How does an antibody grip a surface that is greasy in one place and polar in the next? This site on a LuxR family transcriptional regulator from Chitinophagaceae mixes aromatic rings and leucines with charged side chains and exposed loop backbone. A binder has to cover the oily parts without leaving buried polar groups unpartnered.

The target sequence: MQTTATNRIETSLSSLSPREVEILYWIAEGKGSKEIAATLHLSVHTVQKHTKNIYRKLDVHNKIEALNKTKWLIASLYRNRN

The starting antibody Fv: VH: DVQLQESGPSLVKPSQTLSLTCSVTGDSITSDSWSWIRKFPGNRLEYMGYVTEGGSIYYNPSLKSRISITRDTSKNQYYLDLNSVTTEDTATYYCANSSDGYWGQGTLVTVSA VL: DIVLTQSPATLSVTPGNSVSLSCRASQSIGKALHWYQQKSHESPRLLIKYQVFFQSGIPSRFSGSGSGTDFTLSINSVETEDFGMYFCQQLYNYHSTFGGGTKLEIK

A model of the two together, with the target as the first chain:
Amino acid sequence: MQTTATNRIETSLSSLSPREVEILYWIAEGKGSKEIAATLHLSVHTVQKHTKNIYRKLDVHNKIEALNKTKWLIASLYRNRN
Amino acid sequence: DVQLQESGPSLVKPSQTLSLTCSVTGDSITSDSWSWIRKFPGNRLEYMGYVTEGGSIYYNPSLKSRISITRDTSKNQYYLDLNSVTTEDTATYYCANSSDGYWGQGTLVTVSA
Amino acid sequence: DIVLTQSPATLSVTPGNSVSLSCRASQSIGKALHWYQQKSHESPRLLIKYQVFFQSGIPSRFSGSGSGTDFTLSINSVETEDFGMYFCQQLYNYHSTFGGGTKLEIK
């Protein structure tokens, strides 16, 4: 049964923009900002800006907290419909 | 809705510079990254390079000595210059954005004496 | 250069049947692969980004699978509008490359 904290996290994840979800996906793949910039063809500055926005929207302070809060979302992307 | 349109000459002589313009409408050129891709006869695609939203540029290593990508944010355009062309540079040239994968219509450039 | 090898070069199918298109990378690229469709006299159309992000308006009969070096684009119950060229593109690093394409044609 989901808790109140779990519901707030799920609501926050729904507020991520498509680009933010893509960046979070690559963070979960273990890429740093330079690697993400290379893959998405963005500047490193813009990737870092999006990462800060992701942390703000998820109410977390770092990558490890962000990944812990979003593990099930990211896993669902890996198992997306075939 | 982002729209891209290539423009430039359709015929270029060997040893000259091929110069193309991509005109972007529906979004600012500073909000995305923008690439040049070409398709040779026989359906082979080659990624030529891109310019990021911040103005950083990447070139395909095989073209690095002859390629230049620039942009003009006030005109909302970006450009391809390919120096010292040969008949092997005959291709359809496309501009494209990174985030949504929209491509222009493409423009056929023939390099012929 | 990371080489992408698409097979088969041509695939003939009767509408209603299912097909799978292969893209193989010369080294592991994780899931950094895009799929495009290009019909005659049209520009390429992005179908799937990074094997997981479907573009708006792409029918649910399209799916992508694979990671590392072996990738598949599957089309369940092919429709007449699906015929054309299919290309894969890798974005593992700054130097992006394309596969040679698979032509999907009516049998």
């Amino acid at each position: 049964m989901q808790t109140t904290a779990t519901n707030r996290i799920e609501t926050s994840l729904s507020s991520l923009s498509p680009r933010e979800v893509e960046i979070l996906y690559w963070i979960a793949e273990g890429k740093g900002s330079k690697e993400i910039a290379a893959t998405l063809h963005l500047s490193v500055h813009t990737v870092q800006k999006h990462t800060k926005n992701i942390y703000r929207k998820l109410d977390v302070h770092n990558k490890i907290e962000a990944l812990n809060k979003t593990k099930w979302l990211i896993a669902s992307l890996y198992r997306n419909r075939n | 809705d982002v729209q891209l349109q290539e423009s430039g000459p359709s015929l270029v002589k060997p040893s000259q510079t091929l110069s193309l313009t991509c005109s972007v409408t529906g979004d600012s050129i500073t909000s995305d990254s923008w690439s040049w891709i070409r398709k040779f006869p026989g359906n082979r695609l080659e990624y030529m390079g891109y310019v990021t939203e911040g103005g950083s540029i990447y070139y395909n290593p095989s073209l690095k000595s002859r390629i230049s990508i620039t942009r003009d944010t006030s005109k909302n355009q970006y450009y391809l210059d390919l120096n010292s062309v040969t008949t092997e540079d005959t291709a359809t040239y496309y501009c494209a954005n990174s985030s949504d994968g929209y491509w222009g219509q493409g423009t056929l450039v023939t390099v012929s004496a | 250069d990371i080489v992408l090898t698409q097979s088969p070069a041509t695939l003939s199918v009767t509408p209603g049947n299912s097909v799978s298109l292969s893209c193989r990378a010369s080294q592991s690229i994780g899931k950094a692969l895009h799929w495009y469709q290009q019909k005659s006299h049209e520009s390429p159309r992005l179908l799937i980004k990074y094997q997981v992000f479907f573009q708006s308006g792409i029918p649910s009969r399209f799916s992508g699978s694979g990671s590392g070096t072996d990738f598949t684009l599957s089309i369940n119950s092919v429709e007449t509008e699906d015929f054309g060229m299919y290309f894969c593109q890798q974005l593992y690093n700054y130097h992006s490359t394309f596969g040679g394409g698979t032509k999907l044609e009516i049998k």

All structures and binding outcomes here are computational estimates, and none has been measured. H: and L: mark the heavy and light chains, numbered sequentially along each, while unprefixed residues belong to the target. Each trial alters the template, the best design so far, and its swaps carry forward only if it comes out ahead.

What happens with H:D32S and L:F53Q? H:Asp32 only grazes Arg19, while L:Phe53 rests against Val21, Glu22, Tyr25 and Leu77.

Result: The variant comes out behind in the prediction. It cannot be placed reliably, so its contacts are unknown, but glutamine may be a poor cover for that largely oily patch.

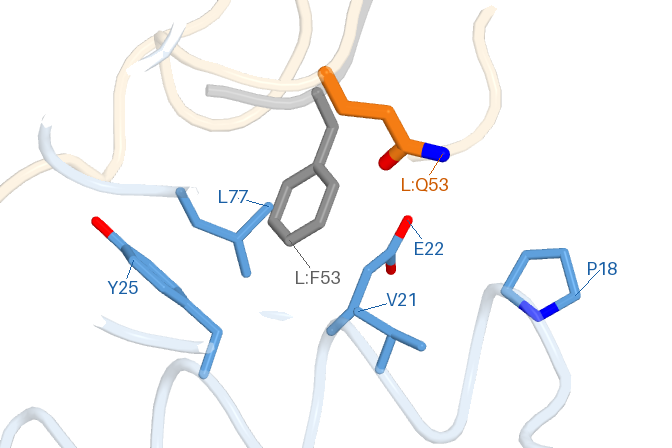
L:F53Q, overlaid on the earlier pose near Val21, Glu22, Tyr25 and Leu77, with the old side chain gray, the new orange and target residues blue. In every panel, a dashed line is a polar contact in that particular model; the text goes by what most predictions agree on, which may be fewer bonds.

What does trimming a ring with L:Y92A do? L:Tyr92 makes only glancing contact with Lys31 and Thr39.

Result: By the model, this design is more likely to bind, and it becomes the template. Alanine still brushes Thr39, and the backbones of L:Ile58 and L:Pro59 gain hydrogen bonds to Arg81. Shedding bulk may let the antibody settle differently.

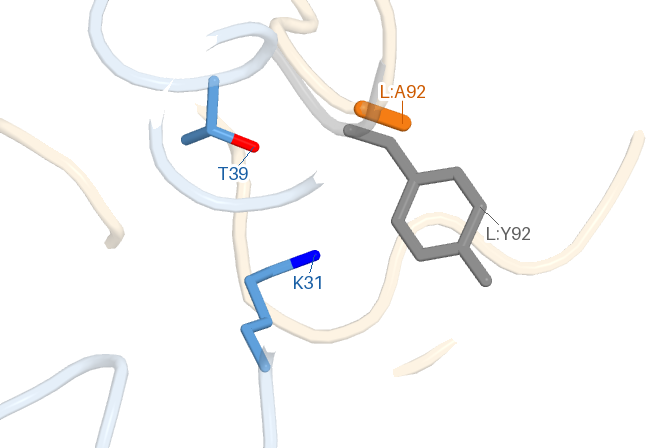
L:Y92A beside Lys31 and Thr39.

How do H:T52D and L:F54Y fare together? H:Thr52 lies against Leu42, and L:Phe54 against Arg81.

Result: The pair comes out ahead in the prediction and is kept. H:Asp52 skims His41, Leu42 and Ser43, while L:Tyr54 reaches Asn80 as well as Arg81. Both add polarity near polar target residues, and either swap could be responsible.

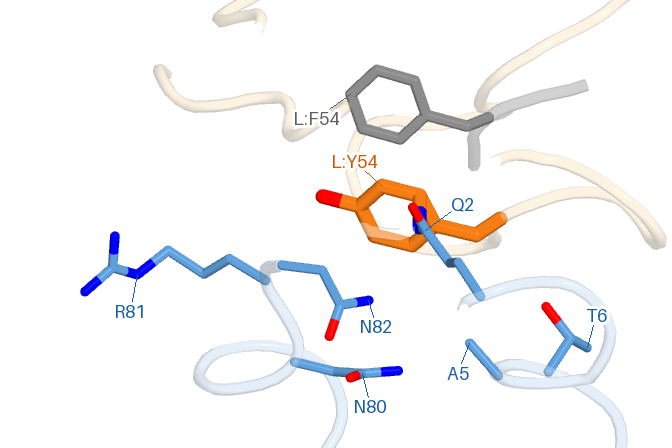
L:F54Y near Asn80, Arg81 and Asn82.

What about L:Y54L, which replaces the ring lying against Asn80 and Arg81?

Result: Binding is less likely, by the model. Leucine finds no lasting contact, suggesting that a flat ring meets the arginine better than a shorter, branched chain does.

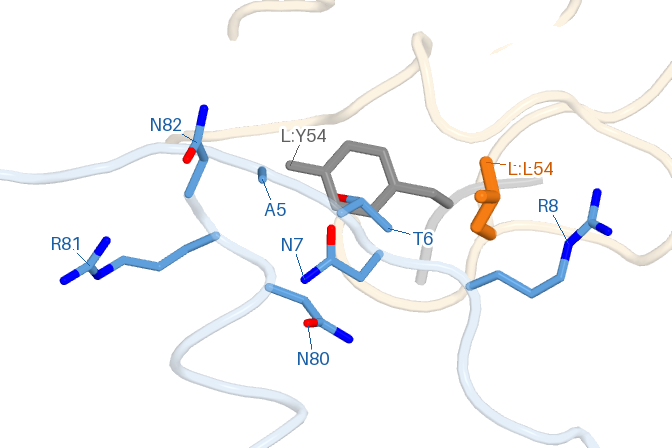
L:Y54L with Asn80, Arg81 and Asn82.

What comes of H:S99A with L:K31R? H:Ser99 lightly touches Arg19 and Glu22, and L:Lys31 leans on Tyr25 and Tyr78.

Result: The prediction puts this variant ahead, making it the template. L:Arg31 keeps both tyrosine contacts and adds a salt bridge to Glu29, while H:Ala99 touches what serine did. Arginine's reach may help, but it is not tested alone.

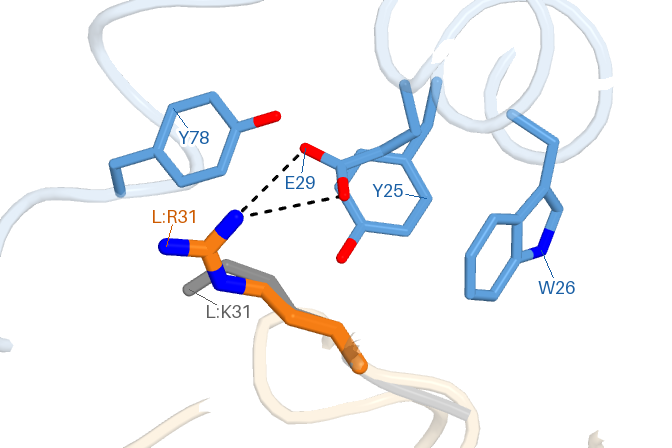
L:K31R among Tyr25, Trp26, Glu29 and Tyr78.

Do H:E53D and L:Y54F change the picture? H:Glu53 contacts Leu42 and hydrogen-bonds to Ser43 and Thr46, and L:Tyr54 rests on Arg81.

Result: The prediction is about level, so the template stays. Aspartate preserves the hydrogen bonds and phenylalanine still meets Arg81, so the hydroxyl seems dispensable here.

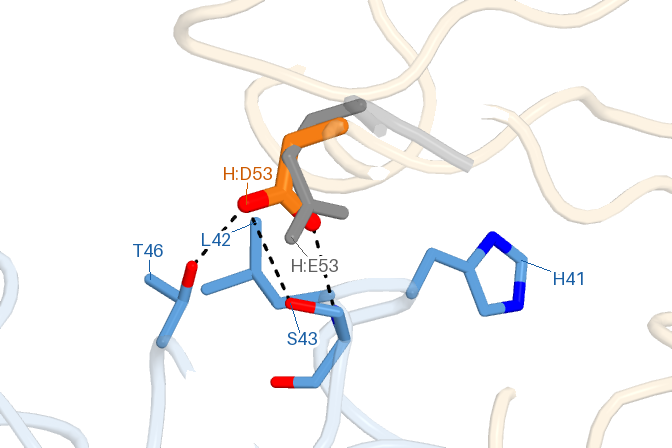
H:E53D beside Leu42, Ser43 and Thr46.

And what of H:E53D alone, shortening the acid that meets Leu42, Ser43 and Thr46?

Result: Again the model sees roughly a tie, and the template stands. The same hydrogen bonds form, so either acid apparently reaches these hydroxyls and the Ser43 backbone.

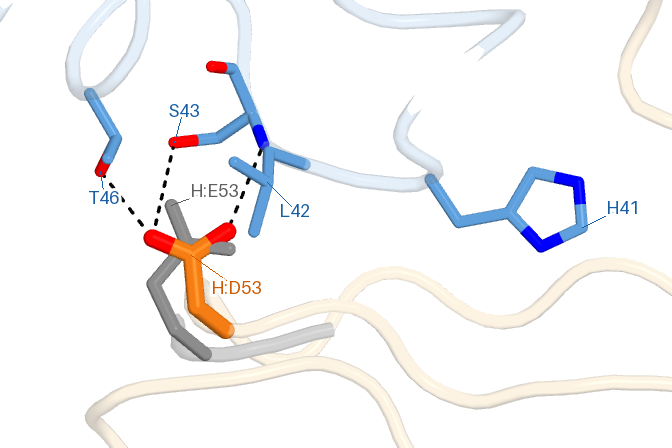
H:E53D with His41, Leu42, Ser43 and Thr46.

Where do L:A32G, L:Y54F and L:Q55E lead? L:Ala32 sits against Trp26 and L:Tyr54 against Arg81, while L:Gln55 has no consistent target partner.

Result: This design is far less likely to bind, by the model, and has no dependable pose. Since L:Y54F is tolerated earlier, suspicion falls on the lost methyl group or the added charge.

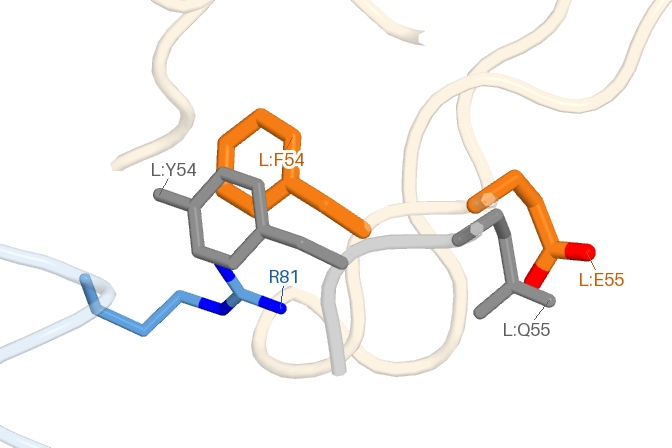
L:Y54F and L:Q55E near Arg81.

What is the effect of H:S98L and L:Y94F? H:Ser98 just reaches His41, and L:Tyr94 covers Ala38.

Result: The pair falls behind in the prediction. Phenylalanine still covers Ala38, whereas leucine has no stable target contact and L:Lys49 fits less closely against Glu22. These changes do not clearly explain the loss.

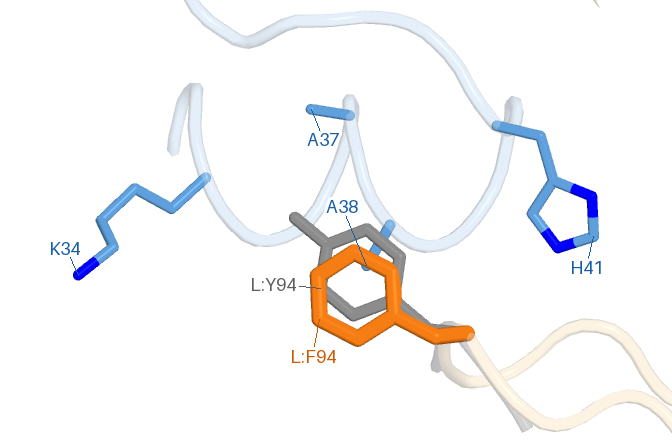
L:Y94F near Ala38 and His41.

How does the site take H:Y50L, H:E53D and L:Y50R? H:Tyr50 flanks His41, and H:Glu53 meets Leu42, Ser43 and Thr46. L:Tyr50 nestles against Trp26, Thr39 and Leu40, its backbone hydrogen-bonded to Tyr25.

Result: The variant lands far behind in the prediction. The replacements keep many of the same neighbors, but the Tyr25 bond goes, as does the contact of L:Ala32 with Trp26. One or both tyrosines probably supply a shape that the substitutes cannot.

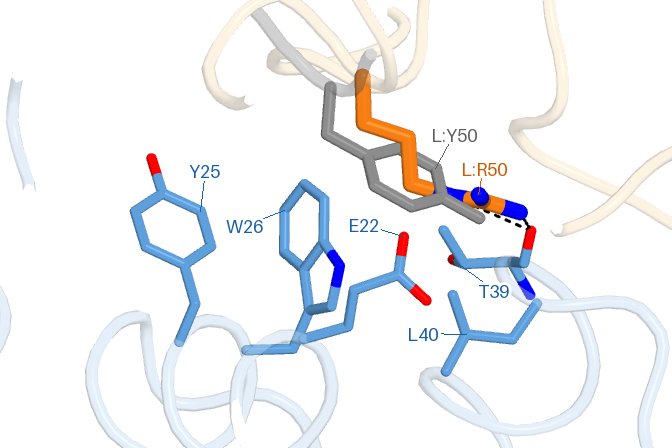
L:Y50R among Tyr25, Trp26, Thr39 and Leu40.

What follows from L:A32G, L:L91R and L:Y94S? L:Ala32 contacts Trp26, the L:Leu91 backbone hydrogen-bonds to Thr39, and L:Tyr94 covers Ala38.

Result: The model rates binding less likely. L:Arg91 hydrogen-bonds to His41 and the Thr39 backbone, but the smaller residues hardly reach Trp26 and Ala38. Lost packing may outweigh the new bonds.

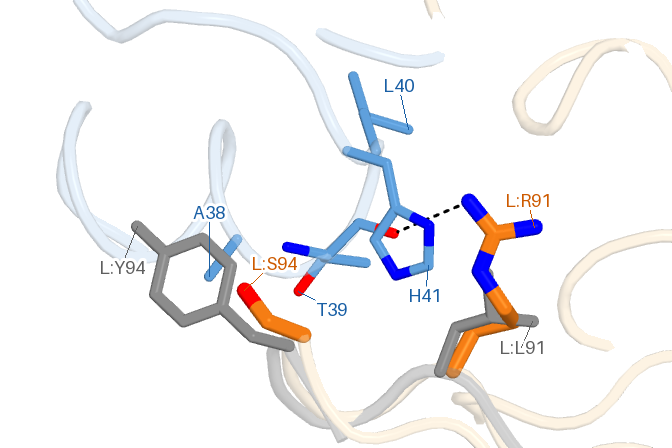
L:L91R and L:Y94S near Ala38, Thr39 and His41, with the old binder overlaid on the new pose.

What if H:Y50D and L:Y54K put charges in place of the rings against His41 and Arg81?

Result: Predicted binding becomes far less likely, and no trustworthy pose emerges. Both aromatic surfaces are gone and lysine may repel Arg81, though the effects cannot be separated.

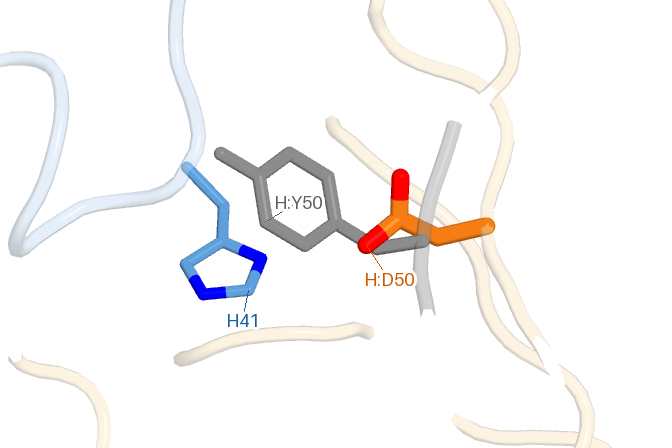
H:Y50D beside His41.

How about H:E53D, L:A92L and L:S96R? H:Glu53 bonds to Ser43 and Thr46, while L:Ala92 brushes Thr39 and L:Ser96 brushes His41.

Result: The trio comes out far behind in the prediction. H:Asp53 keeps its bonds and L:Leu92 finds no regular partner. L:Arg96 hydrogen-bonds to His41 while H:Tyr47 loses its hold there, which may be a costly trade.

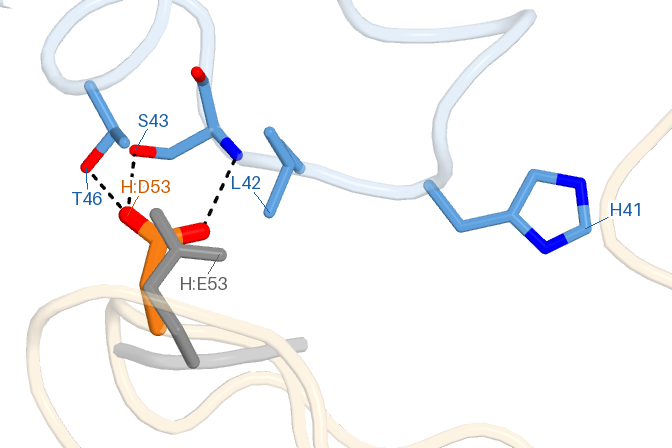
H:E53D facing Ser43 and Thr46.

What do H:A99S, L:V52L and L:Y54F bring? H:Ala99 grazes Arg19 and Glu22, L:Val52 fits against Tyr25 and Leu77, and L:Tyr54 meets Arg81.

Result: By the model, the design is far less likely to bind. L:Leu52 keeps Tyr25 but loses Leu77, and L:Ala32 parts from Trp26. Leucine may be too bulky here, although H:Ser99, which no longer reaches Glu22, could contribute.

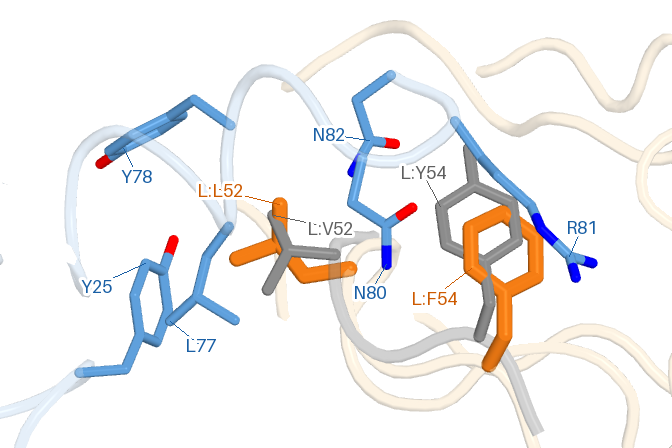
L:V52L and L:Y54F near Tyr25, Leu77 and Arg81.

What happens when H:D32G, H:E53D and L:L91F are combined? H:Asp32 now forms a salt bridge with Arg19, H:Glu53 bonds to Ser43 and Thr46, and L:Leu91 offers Thr39 a backbone hydrogen bond.

Result: The combination comes out ahead in the prediction and becomes the template. L:Phe91 keeps the backbone bond and lays its ring against Thr39 and His41, while H:Asp52 closes on Leu42 and Ser43. Together these may more than repay the lost salt bridge.

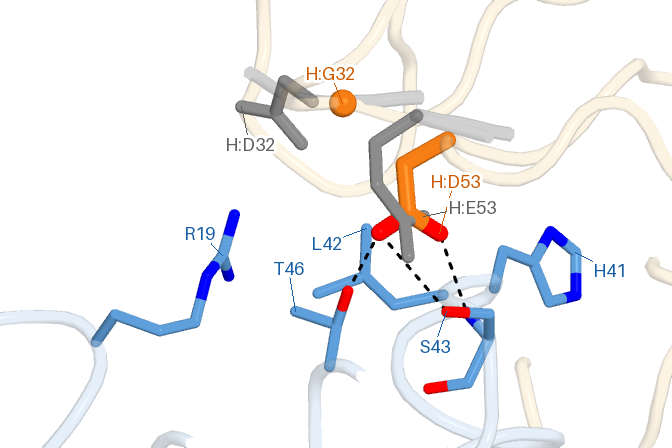
H:E53D and H:D32G with Arg19, Leu42, Ser43 and Thr46.

How do L:Y50R, L:Y54F and L:Y94R play out? L:Tyr50 lies against Trp26, Thr39 and Leu40, L:Tyr54 rests on Arg81, and the L:Tyr94 backbone hydrogen-bonds to His41.

Result: This variant comes out behind in the prediction. L:Arg50 gains a salt bridge to Glu22 and L:Arg94 bonds to the Leu42 backbone, but L:Phe54 only skims Arg81, L:Ala32 leaves Trp26 and L:Phe53 leaves Val21. The new polar bonds may not make up for the looser fit.

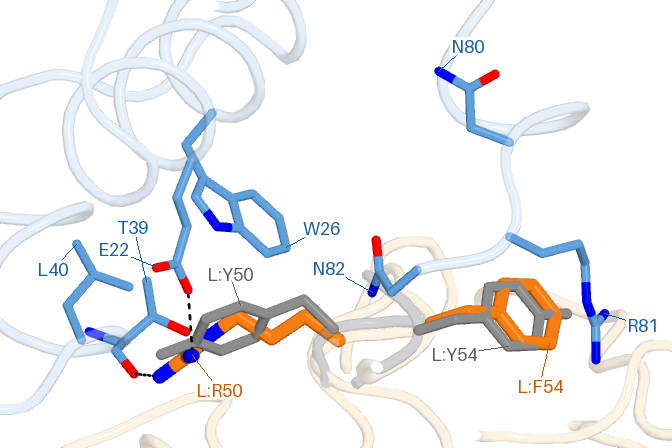
L:Y50R and L:Y54F near Glu22, Trp26, Leu40 and Arg81.

Does L:S96N make a difference, where serine only just reaches His41?

Result: It leaves the design less likely to bind, by the model. Asparagine hydrogen-bonds to His41, but H:Tyr47 loses both its bond and its packing there. As with arginine, a larger residue seems to displace a better partner.

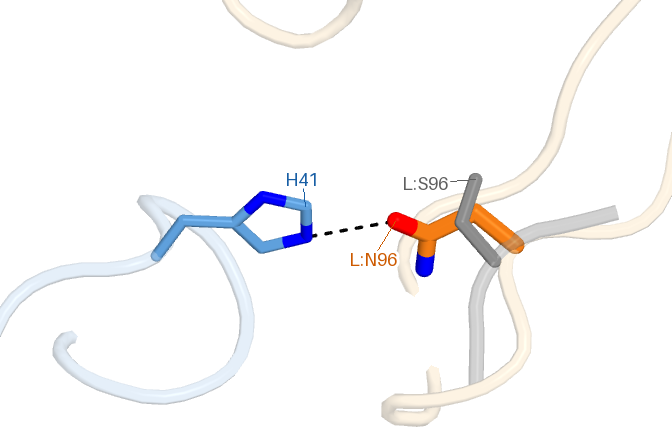
L:S96N beside His41.

What happens when H:G32D, L:F91L and L:A92Y restore three starting residues? H:Gly32 grazes Leu42, L:Phe91 lies against Thr39 and His41, and L:Ala92 brushes Thr39.

Result: The prediction places this variant behind the template. The Arg19 salt bridge returns and the L:Tyr92 backbone bonds to Thr39, but L:Leu91 keeps only its backbone bond. The ring at L:91, the small residue at L:92, or both may matter more than the bridge.

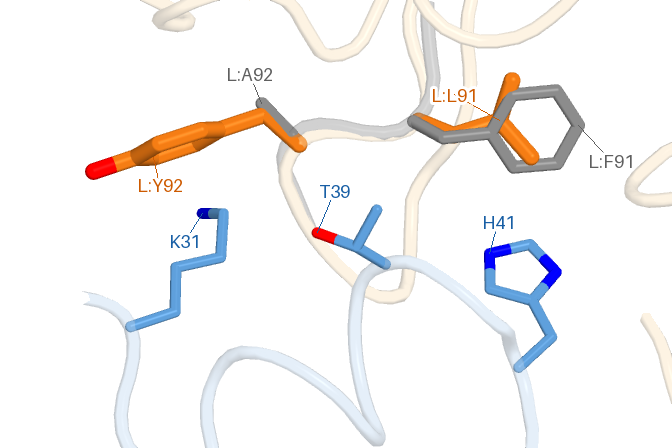
L:F91L and L:A92Y near Lys31, Thr39 and His41.

The best design overall carries H:D32G, H:T52D, H:E53D, H:S99A, L:K31R, L:F54Y, L:L91F and L:Y92A. By the model, it is far more likely to bind than the starting antibody, and its interface is predicted with confidence.

Its sequence: VH: DVQLQESGPSLVKPSQTLSLTCSVTGDSITSGSWSWIRKFPGNRLEYMGYVDDGGSIYYNPSLKSRISITRDTSKNQYYLDLNSVTTEDTATYYCANSADGYWGQGTLVTVSA VL: DIVLTQSPATLSVTPGNSVSLSCRASQSIGRALHWYQQKSHESPRLLIKYQVFYQSGIPSRFSGSGSGTDFTLSINSVETEDFGMYFCQQFANYHSTFGGGTKLEIK

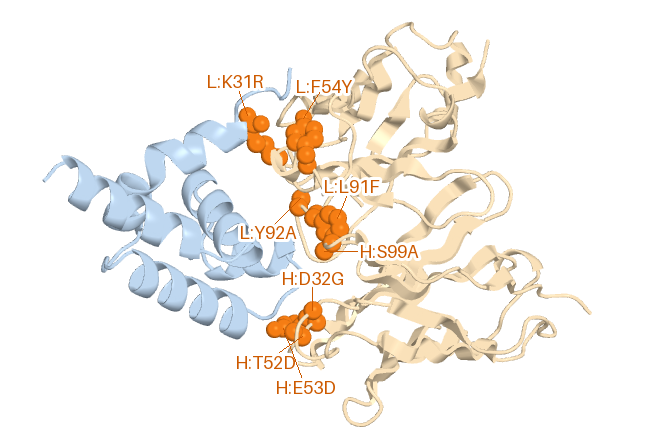
The whole final complex, with the target pale blue, the binder pale orange and the side chains that differ from the start as orange spheres.

What does this target want from a binder? On its helical face, the predictions favor rings and closely fitting side chains: L:Tyr50 against Trp26, Thr39 and Leu40, L:Phe53 and L:Val52 against Tyr25 and Leu77, L:Ala32 against Trp26, and L:Arg31 along Tyr25 and Tyr78. Arg81 is best met by a ring at L:54, either tyrosine or phenylalanine.

At the loop, they favor surrounding His41 with H:Tyr47, H:Tyr50 and L:Phe91, and giving Ser43 and Thr46 an acid of either length at H:53, while L:92 and L:96 stay small. They weigh against trading interface rings for charged side chains, and against adding a hydrogen bond at the cost of existing packing. Many of these swaps are tested only in groups, so the overall pattern is firmer than the credit for any one position.